User: What is the target, and where does this 72-residue minibinder sit on it?
Target sequence: MDNQHRKIAGYRELTQDDIDLMNRVKAVGAELLALQAALAGRLSTDLEVKQAAAKASKLAPEHESSPECVELRRFLAAEPLRWAAIAKTDIQTGVMALVRAIAQPEGC
Starting binder: DREREEIDEEYREFVVYRTYLQASRRRGKRWRRQGLLSERESRRFDDFLEWFDENEDGMERFQDDLERALGL

Here is the predicted structure of the unmutated complex.
């Protein structure tokens, strides 16, 4: 019954098991993307706090040996926000690839 | 001198604390828009926003007083 509603010209017929697995893949992907968004927010807050601490230590970060300036330079060098942004794209691409593996569309 | 050093230390600690609160406010609003907060978490965040709104002017005046004492 349900497979008749999924039949589209140019696509193979999807079983209910196929549809269920695609929905699970999307749900797990959404959960991981939510964790990525939460992490990105925390890292942004961490950066703001570290910048304020370094500024309050009275000297420019690149010229100061205070623990606050040392930590800010460490954080900036690690580029954690860049890695979080890379992770977002990789998760989205991975979910799309799994869905395609299930659907097995004809052609490109 | 010693008194100035104590005021400087208090200033550094307070600025970090206040920055954390301000950043937490922006982050919480962003998380709510993104659907990352449960109903209970959203209510706790509303309580925080109410507290923040009631206290931000006082925190700003306190920071201004410390900055004035340090000649900033």
């Amino acid at each position: 019954m349900d497979n008749q509603h999924r039949k589209i010209a140019g696509y193979r017929e999807l079983t209910q098991d196929d549809i269920d697995l695609m929905n699970r893949v999307k749900a797990v992907g959404a959960e991981l993307l939510a964790l990525q968004a939460a992490l990105a927010g925390r890292l942004s807050t961490d950066l703001e706090v570290k910048q304020a601490a370094a500024k309050a230590s009275k000297l420019a970060p690149e010229h100061e040996s205070s623990p606050e300036c040392v930590e800010l330079r460490r954080f900036l060098a690690a580029e954690p926000l860049r890695w979080a942004a890379i992770a977002k794209t990789d998760i989205q691409t991975g979910v799309m690839a799994l869905v395609r593996a299930i659907a097995q569309p004809e052609g490109c | 001198d010693r008194e100035r050093e104590e005021i400087d230390e208090e200033y550094r600690e307070f600025v970090v604390y206040r920055t954390y609160l301000q950043a937490s406010r922006r982050r919480g609003k962003r998380w709510r828009r993104q659907g990352l907060l449960s109903e209970r978490e959203s209510r706790r965040f509303d309580d925080f926003l109410e507290w923040f709104d009631e206290n931000e002017d006082g925190m700003e005046r306190f920071q201004d007083d410390l900055e004035r004492a340090l000649g900033l």

Expert: The target is anti-CBASS protein 2 from Pseudomonas phage JBD67. The site is mostly helical and rich in small residues, including A34, A37, A38, G41, A52, A53 and A56, with acidic E48 near the middle. The binder lays its first helix along this stretch. Every structure and effect described here is computed, and none is confirmed by experiment.

User: Call the best design so far the template, and number mutations on the binder. Which way does V16L shift affinity?

Expert: Sharply downward, by prediction. Binder V16 rests against target A53, and with leucine the binder has no reliable placement. The longer side chain may not fit there. V16 stays.

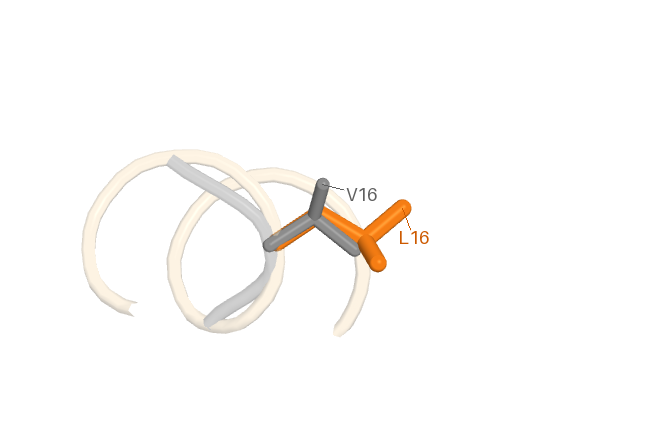
V16L, with the old binder overlaid on the new pose, the old side chain gray and the new one orange; target residues, blue when shown, are too distant to draw. Here and below, any dashes link polar atoms that lie close in one sampled model; the text counts only contacts that most of the models share.

User: Is the D8M candidate going to bind worse?

Expert: No, it is predicted to bind slightly better, and it becomes the template. Binder D8, early in the first helix, has no lasting target contact, whereas methionine reaches target L59. A nonpolar side chain plausibly suits that leucine better than a short acid.

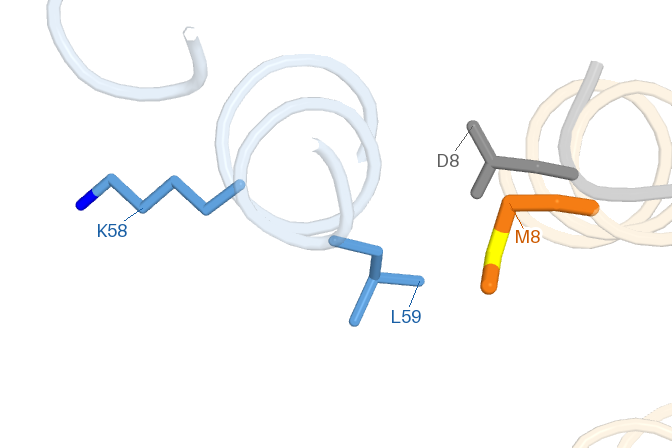
D8M beside target K58 and L59.

User: Does V16L outperform the template now that M8 is present?

Expert: No, it is expected to fall far short. The fit of binder V16 against target A53 again gives way to an uncertain pose, so valine is kept.

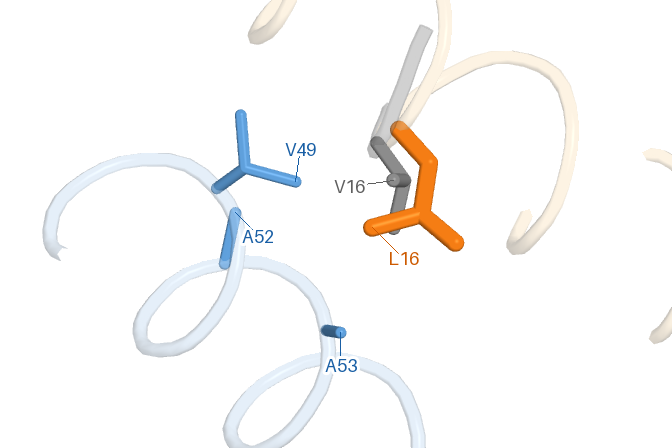
V16L with target V49, A52 and A53.

User: Is the K29R candidate a stronger binder?

Expert: No, it is modelled as equivalent. Neither basic side chain at this first-helix position steadily engages the target. Binder T19 loses its contact with target E48 at no evident cost. The template keeps K29.

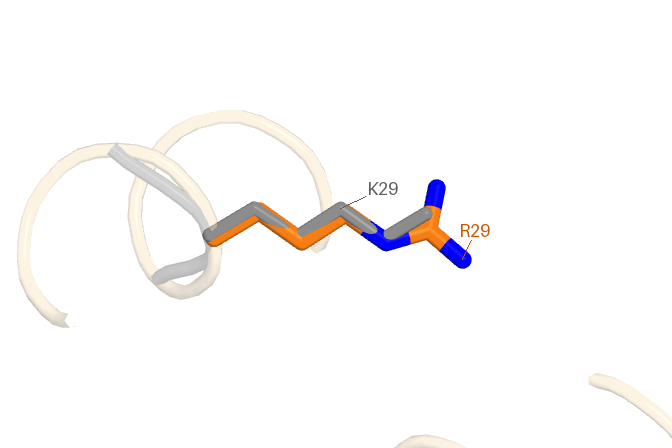
K29R, with no target residue near enough to show.

User: If T19S were the only difference, would binding remain the same?

Expert: No, predicted binding falls steeply. Binder T19 nestles against target E48 and A52, while the serine candidate has no dependable pose. Serine keeps the hydroxyl but lacks the methyl group, which suggests that the methyl supplies important packing. T19 remains.

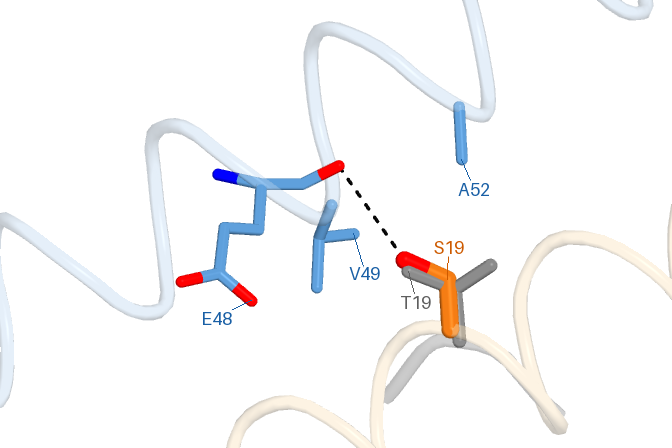
T19S with target E48, V49 and A52.

User: Predict the direction in which L36F moves affinity.

Expert: Downward; affinity likely drops. Binder L36, in the loop after the first helix, covers target A34, A37 and A38. With phenylalanine the binder's position is uncertain, perhaps because a rigid ring fits these alanines less well. Leucine is retained.

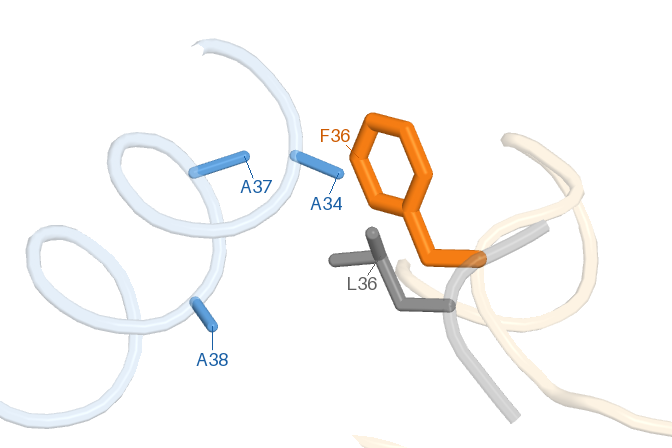
L36F with target A34, A37 and A38.

User: Will the V16F candidate bind worse?

Expert: Yes, far worse in the prediction, so it is set aside. Where valine meets target A53, phenylalanine yields no trustworthy arrangement. Both larger replacements fare badly, which points to limited room at binder position 16.

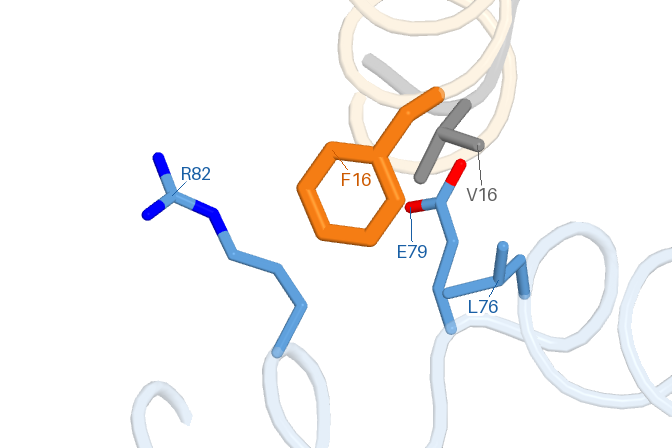
V16F, with the old binder overlaid on the new pose and target L76, E79 and R82 drawn.

User: Is it correct to say that R12L outperforms the template?

Expert: No, it is predicted to underperform. Binder R12 lies against target A56 and hydrogen bonds to its backbone. A leucine side chain cannot make that bond and carries no charge, which may explain why this candidate lacks a settled pose. R12 stays.

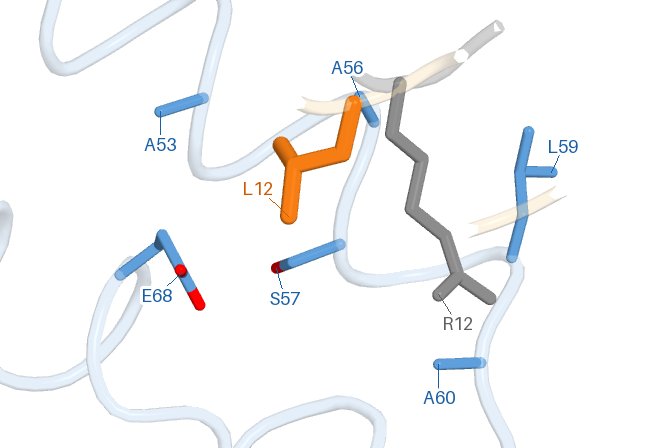
R12L with target residues including A56, S57 and E68.

User: Does A23R make a stronger binder?

Expert: No, a much weaker one is expected. Binder A23 tucks against target T45 and E48, and with arginine no convincing pose emerges. The helices probably approach too closely here for so large a side chain. Alanine is kept.

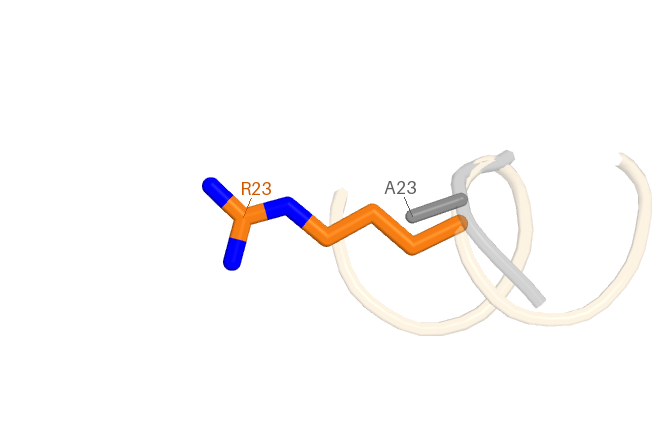
A23R, with the old binder overlaid on the new pose and no target residue in drawing range.

User: With Q34M as the only change, would binding stay the same?

Expert: Yes, computed binding is about the same. At the end of the binder's first helix, either side chain only grazes target A37. Binder A23 loses contact with target E48, and binder L36 with target A37, without apparent penalty. The template is unchanged.

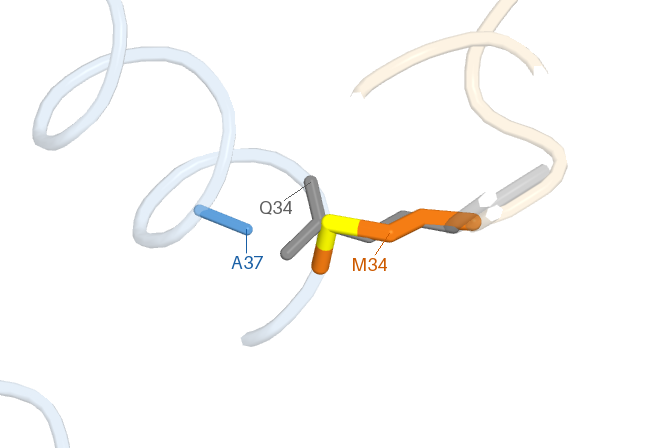
Q34M near target A37.

User: In which direction does M8I shift affinity?

Expert: Upward; affinity likely rises, and this candidate becomes the template. Isoleucine meets target L59 just as methionine does. Elsewhere, binder R12 gains packing against target S57 and a salt bridge with target E68, while binder T19 reaches target V49. The shorter, branched side chain may let the helix settle more snugly.

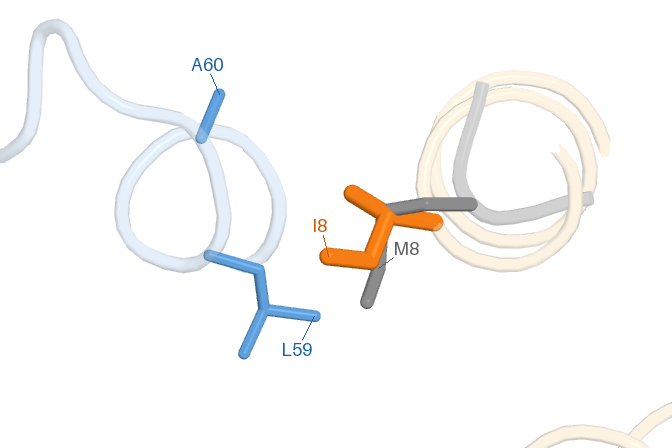
M8I with target L59 and A60.

User: Is R40E going to weaken binding?

Expert: No, the two are predicted to bind about equally. Position 40 lies in the binder's second helix, and neither residue holds a target contact, which probably explains why reversing the charge matters little. R40 remains.

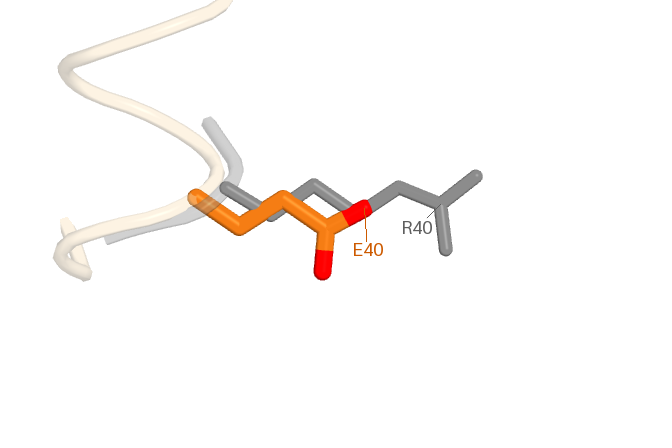
R40E, with no target residue close enough to appear.

User: Would Q34M outperform the template that carries I8?

Expert: No, predicted performance is on par, so Q34 stays. Both residues again merely brush target A37. Binder R27, W31 and L36 lose touch with target T45, G41 and A37, respectively, so some loss of contact seems tolerable at this end.

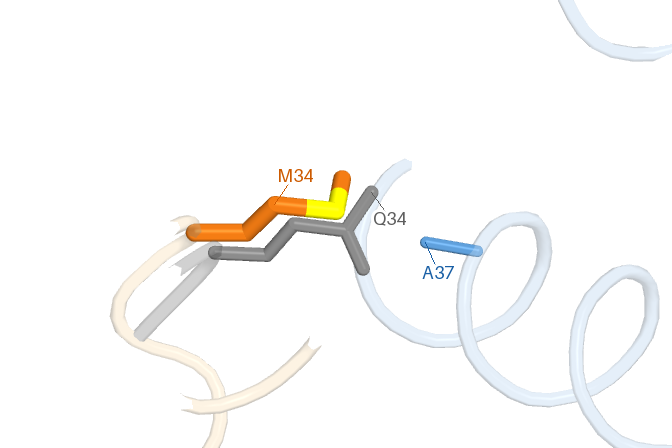
Q34M and neighbouring target A37.

User: Is the R26Y candidate stronger than the template?

Expert: No, it is modelled as far weaker. Binder R26 forms a salt bridge with target E48, whereas tyrosine finds no steady partner. Binder I8, Y20 and A23 also come away from target L59, T45 and E48, respectively. A new salt bridge from binder R12 to target E62 and packing of binder L36 against target A38 do not compensate. The charge pair at position 26 may help align the whole helix, and R26 is retained.

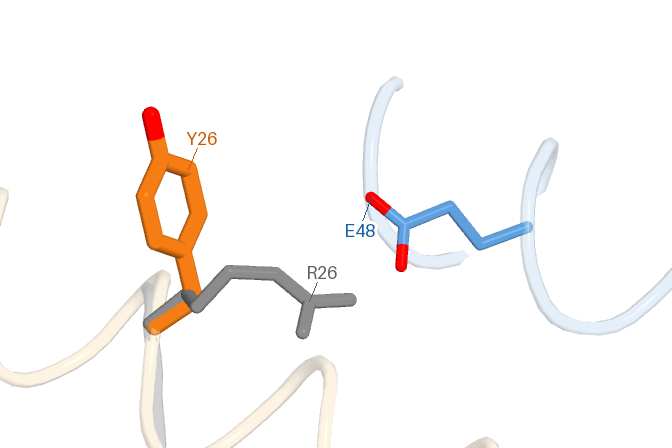
R26Y with target E48.

User: If R26K were the only difference, would binding hold steady?

Expert: Yes, it is expected to remain about the same. Lysine preserves the salt bridge with target E48. Taken with the tyrosine result, this suggests that positive charge matters more here than arginine's particular shape. The template keeps R26.

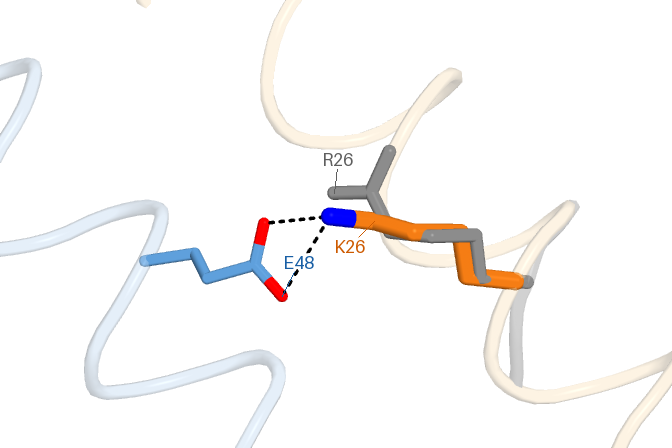
R26K with target E48.

User: Which way does W31Y move affinity?

Expert: Upward, by prediction, and the mutation joins the template. Binder W31, late in the first helix, lies over target A38 and G41. Tyrosine keeps that packing and adds hydrogen bonds to the backbone of target A38 and R42, though binder R27 loses contact with target T45. The target's small side chains probably leave its backbone accessible to the tyrosine hydroxyl.

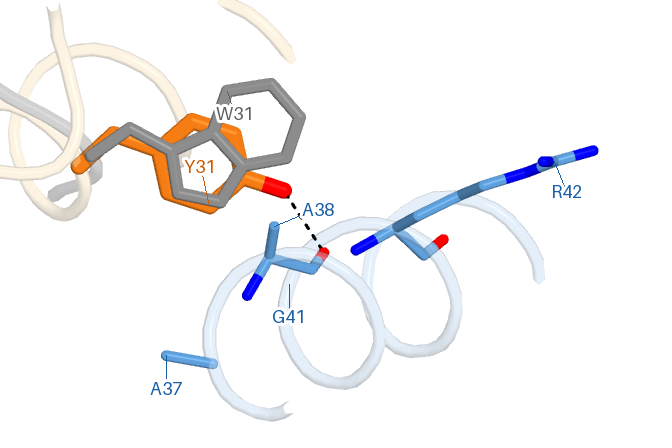
W31Y with target A37, A38, G41 and R42.

User: Which design is best overall?

Expert: The one carrying D8I, reached through methionine, and W31Y. It is predicted to bind far better than the starting design, with a confidently modelled interface.
Final binder: DREREEIIEEYREFVVYRTYLQASRRRGKRYRRQGLLSERESRRFDDFLEWFDENEDGMERFQDDLERALGL

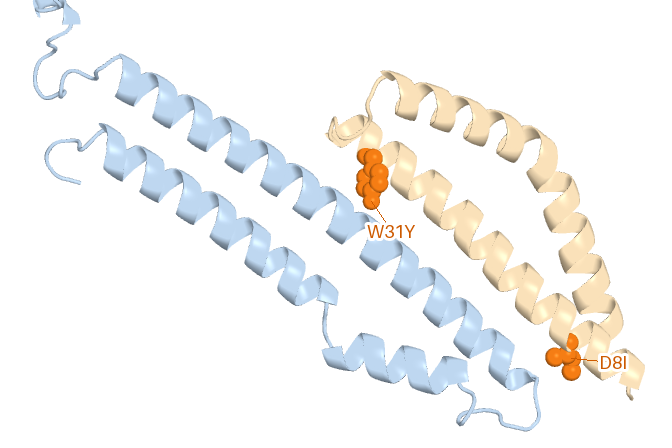
The final complex, with the target pale blue, the binder pale orange and the changed side chains, I8 and Y31, as orange spheres.

User: What does this target want from a binder?

Expert: The predictions favor a helix with compact, closely fitted side chains at its centre: binder V16 against target A53, binder T19 against target E48, V49 and A52, and binder A23 against target T45 and E48. They also favor positive charge on either side, with binder R12 reaching target E68 and arginine or lysine at binder position 26 pairing with target E48.

At one end, they prefer binder Y31, which combines ring packing with backbone hydrogen bonds, and binder L36 over the target's alanines. At the other, isoleucine is the best residue tried at binder position 8. Its benefit may be indirect, since in the final complex it is binder Y11 and L72 that cover target L59.

The binder changes to avoid, by these predictions, are extra bulk at 16, 23 or 36, trimming T19 to serine, and replacing the basic residues at 12 or 26 with uncharged, hydrophobic ones. The mutations tried at 29, 34 and 40, which have little or no target contact, leave predicted binding about where it is.